Researcher: Charged side chains are comfortable in water, so a binder covering them must repay the hydration they lose. That is the problem on this Halomonas protein, of the nucleotidyl transferase AbiEii/AbiGii toxin family.

The target is: MFTRPHHKAIEAILNKFDPDFLRDSNILFGGGTRIALELHEFRESVDIDLFCIGKEAYRAARSTVTNISLGKLLRQGEKLPLWDNRDIRADRDAIRALLDGPERPIKLEIINFANDGLMPDTQQTYFPIPCVNHEGCFATKLTANADR

The starting minibinder, of 93 residues, is: EDEIEVYIKSLNKDVTKAEFGVKVNDKELKGSVDLNKLNGLKVSSGSEAKFDPEDDEATVTFAGHEITLEFAPKYKQVHAYVDNRLVAAFEPQ

Modeller: Every structure and binding outcome here is a prediction from modelled complexes, with nothing measured. Each step is compared with the reference, the best design so far. The starting binder has no reliable pose, so its contacts are unknown.

Researcher: Would the binder bind better or worse after N84→K, in one of its loops?

Modeller: Neither; predicted binding is similar. The pose stays uncertain, and the swap is dropped.

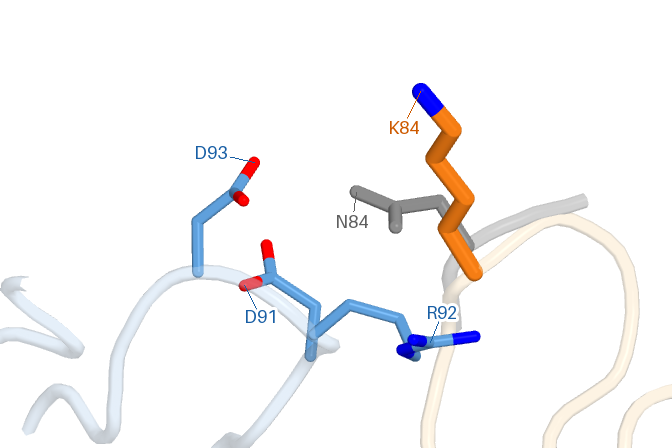
N84→K near target D91, R92 and D93, with the old side chain gray, the new orange and target residues blue. Throughout, dashed lines are the polar contacts of just the one model drawn; a bond that most other predictions lack is treated as absent in the text.

Researcher: Suppose E54→Y/Y81→E were introduced, in a binder loop and strand 8. What would happen?

Modeller: Binding would probably weaken. Neither design docks convincingly, so contacts cannot say why.

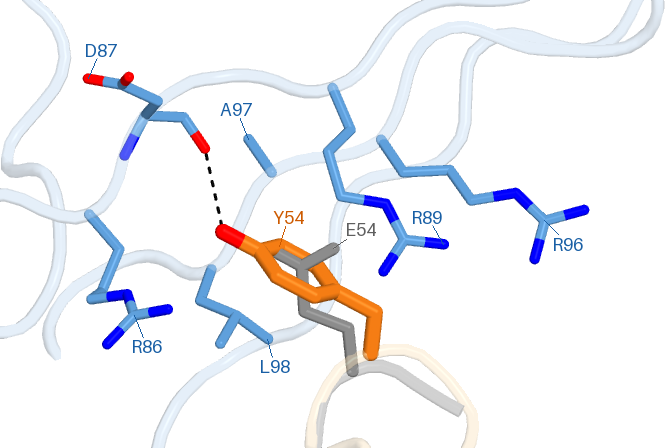
E54→Y near target R86, D87, R89 and R96, with the old binder laid onto the new pose.

Researcher: What happens with D55→K/E70→Y, in a binder loop and strand 7?

Modeller: Predicted binding decreases, still without a settled pose. Losing negative charge may matter, but the swaps cannot be judged separately.

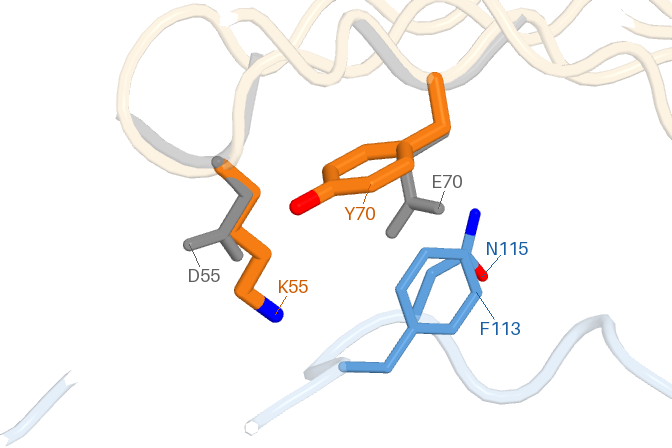
D55→K/E70→Y with target F113 and N115, the old binder laid onto the new pose.

Researcher: Would L86→K, in binder strand 9, beat the reference?

Modeller: Probably not; it would fall short. No dependable pose emerges to explain it.

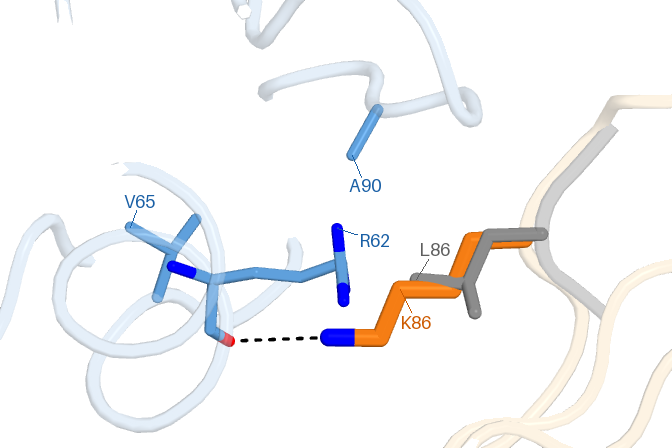
L86→K near target R62, V65 and A90.

Researcher: Would binding be better or worse after L86→F?

Modeller: Far better, by prediction, making this the reference. A defined pose appears, with binder F86 lying against target R62 and A90 and forming a backbone-to-backbone hydrogen bond with A90. A flat ring plausibly fits along arginine better than leucine does, whereas lysine would bring like charges together.

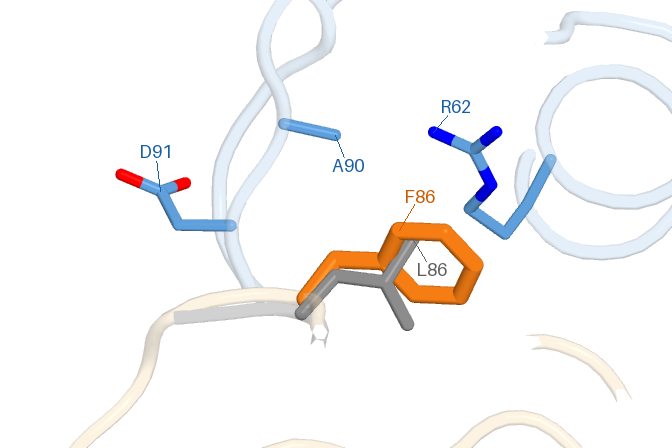
L86→F near target R62, A90 and D91.

Researcher: In this pose, binder E70 rests against target R59 in a salt bridge, and binder Y81 touches target D91 and R92. Suppose E70→A/Y81→W were introduced?

Modeller: Binding would probably weaken greatly, and the pose becomes uncertain. Alanine cannot make the bridge and tryptophan may be too bulky; either could be responsible.

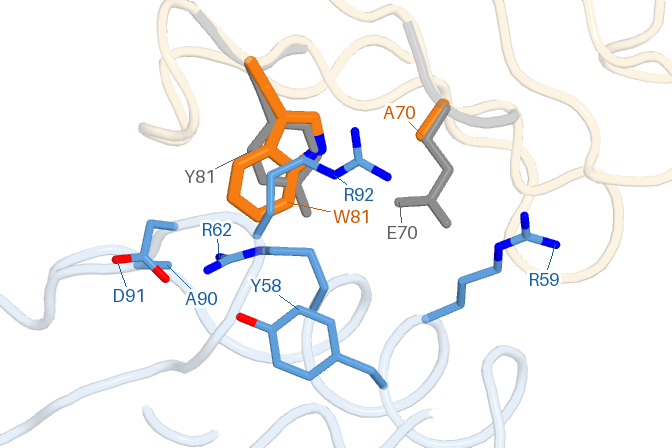
E70→A/Y81→W laid onto the earlier pose, near target R59, R62, D91 and R92.

Researcher: Binder loop residues S44 and G46 make no lasting target contact. What happens with S44→N/G46→A?

Modeller: Predicted binding increases, and both swaps join the reference. Neither new residue engages the target steadily, so contacts leave the gain unexplained. An effect on loop shape is possible.

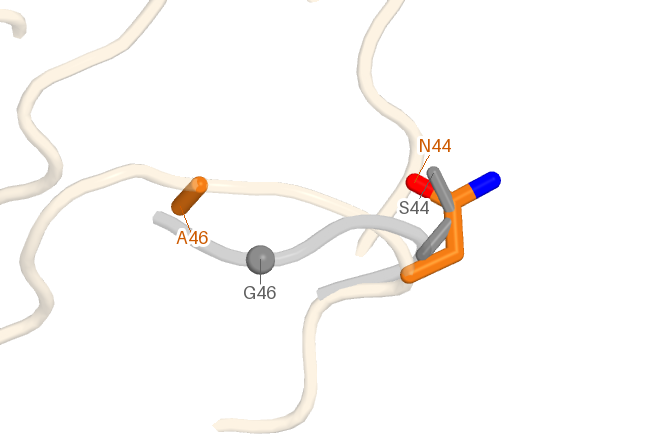
S44→N/G46→A, with no target residue close enough to draw.

Researcher: Binder Y81 still lies against target D91 and R92. Would a Y81→F variant beat the reference?

Modeller: Probably not; it would fall far short. F81 keeps those neighbours and adds target R62, which also gains a salt bridge from binder E70 and a hydrogen bond from binder H79. Extra contacts need not mean improvement. The hydroxyl seems to matter, though the contacts do not show why.

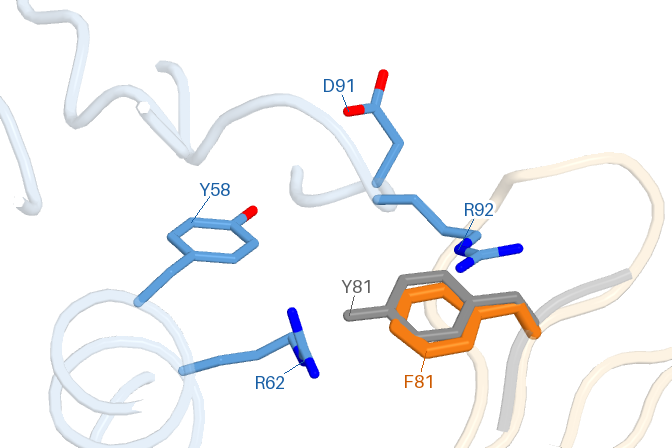
Y81→F near target Y58, R62, D91 and R92.

Researcher: Binder A72, in strand 7, touches target R59. Better or worse after A72→D?

Modeller: Much worse, the prediction says, with no clear pose. An acid beside arginine sounds attractive, but this spot may be too snug for a carboxylate that must shed its water.

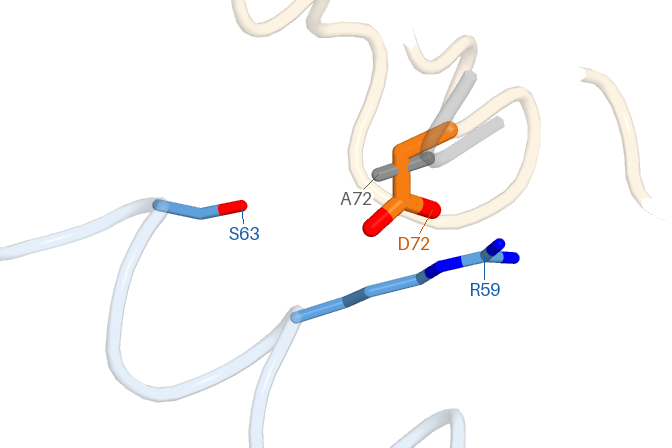
A72→D near target R59 and S63.

Researcher: Binder H79, in strand 8, touches target R62 and S63, hydrogen-bonding to the serine. Binder N84 rests on target R92, their backbones hydrogen-bonded. Suppose H79→E/N84→Y were introduced?

Modeller: Binding would likely weaken sharply, and the docking becomes unreliable. Glutamate may not replace the ring's packing, or tyrosine may distort the loop; neither effect is isolated.

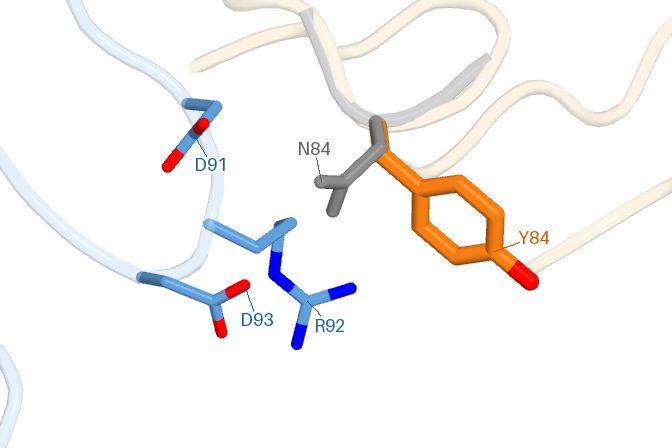
N84→Y laid onto the earlier pose, near target D91, R92 and D93.

Researcher: Binder D56, in strand 6, lies against target R59 and salt-bridges it, but sits near the like-charged target E56. What happens with D56→E?

Modeller: Computed binding increases, and the reference takes this swap. The bridge and the like-charge neighbour remain, while the packing against R59 goes. The longer side chain may let the charges pair more comfortably.

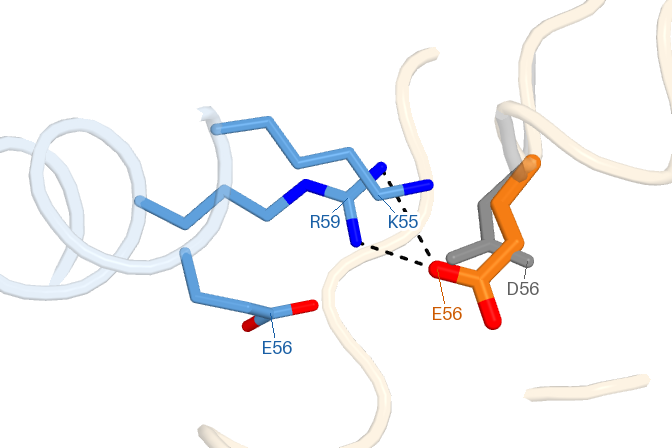
Binder D56→E near target K55, E56 and R59.

Researcher: Binder Q77, in strand 8, sits against target S63, hydrogen-bonding to its backbone and side chain. Would Q77→F beat the reference?

Modeller: Probably not; it would trail badly, with no trustworthy pose. Phenylalanine's side chain cannot form those hydrogen bonds, which likely explains the loss.

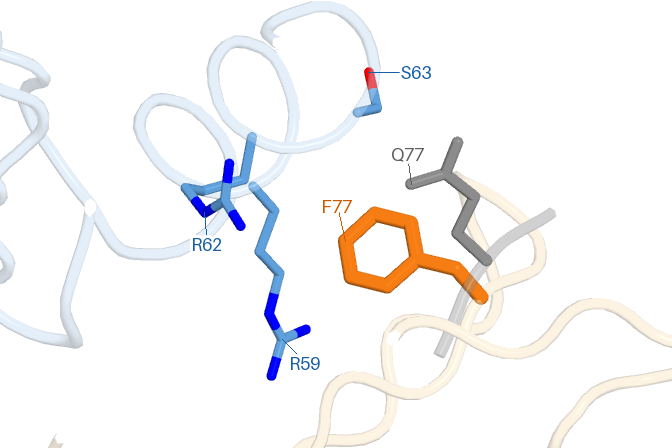
Q77→F near target R59, R62 and S63.

Researcher: Binder E70 pairs with target R59, and binder N84 with the backbone of target R92. Better or worse after E70→M/N84→V?

Modeller: Far worse, as modelled, and the pose shifts. M70 touches target R59 and R62 without a salt bridge, while V84 meets target R89 and bonds to A90's backbone. Binder E57 gains a bridge to target R62, but binder D55 loses its bridge to target K55, and binder A72 leaves R59. The new contacts apparently fail to compensate, though neither swap can be blamed alone.

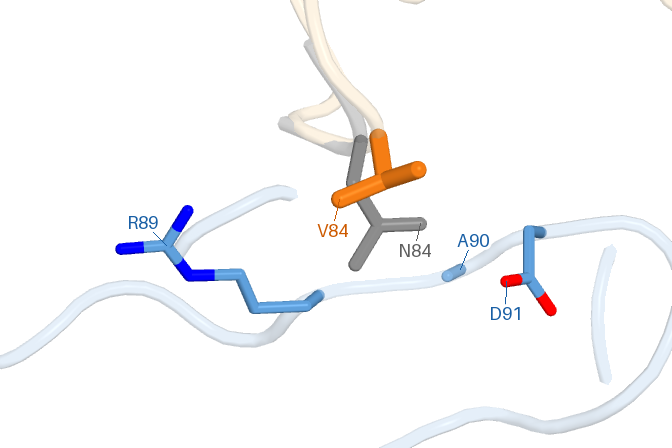
N84→V near target R89, A90 and D91, with the old binder laid onto the new pose.

Researcher: Binder D55 salt-bridges target K55, and its backbone hydrogen-bonds to target R59. What happens with D55→E?

Modeller: Predicted binding stays about level, so D55 remains. Both interactions survive, suggesting that this loop accepts either acid.

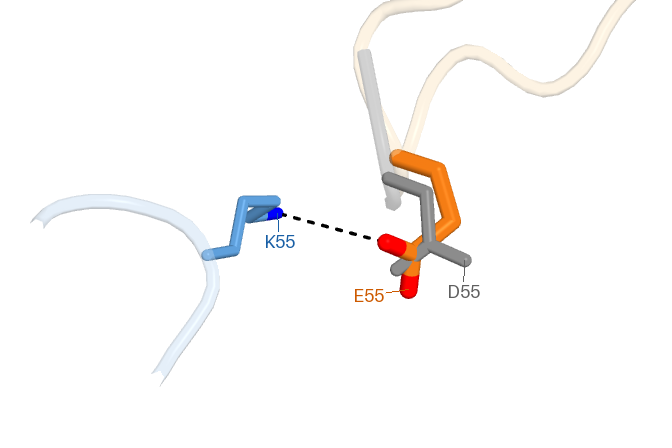
Binder D55→E near target K55.

Researcher: With binder E70 packed and salt-bridged against target R59, would an E70→K variant beat the reference?

Modeller: Probably not; it would fall far behind, without a defined pose. Reversing the charge likely turns attraction into repulsion, consistent with the setback in every variant that loses this acid.

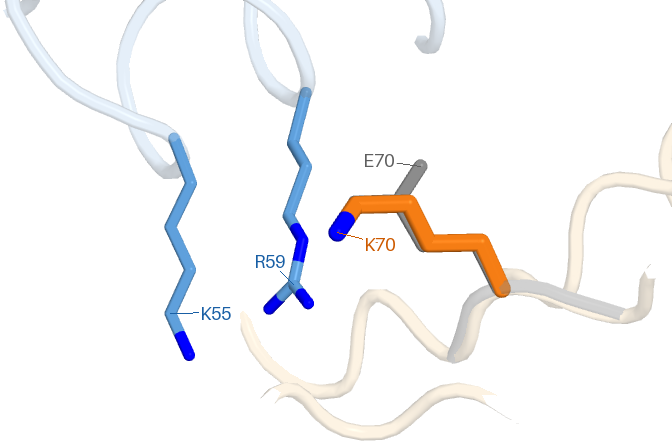
E70→K laid onto the earlier pose, near target K55 and R59.

Researcher: Which design comes out best overall?

Modeller: The one carrying S44→N/G46→A/D56→E/L86→F, predicted to bind far better than the start, with a confidently modelled interface.

Its sequence is: EDEIEVYIKSLNKDVTKAEFGVKVNDKELKGSVDLNKLNGLKVNSASEAKFDPEDEEATVTFAGHEITLEFAPKYKQVHAYVDNRFVAAFEPQ

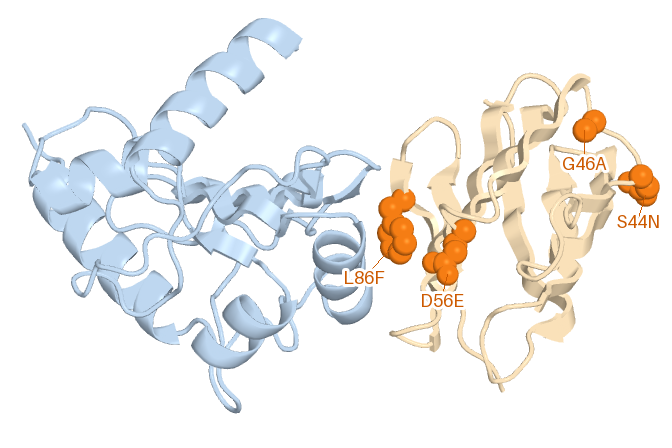
The whole final complex, target pale blue and binder pale orange, with side chains that differ from the start as orange spheres.

Researcher: What does this target want from a binder?

Modeller: The predictions favor acids facing its basic side chains: binder E70 and E56 at target R59, either acid at binder position 55 for target K55, and binder E57 at target R92. Along the target helix, they favor a small binder A72 against R59, with binder Y75 packed nearby and the polar Q77 and H79 bonding to target S63. Toward target A90 to R92, they favor phenylalanine at binder position 86, tyrosine at 81, and backbone hydrogen bonds from 84 and 86. Support for E57 and Y75 comes from contacts alone, and H79 changes only alongside another swap.

They disfavor lysine at binder positions 70 or 86, aspartate at 72, and phenylalanine at 77 or 81. An acid or an aromatic ring appears to help only where the local shape and hydrogen bonding suit it.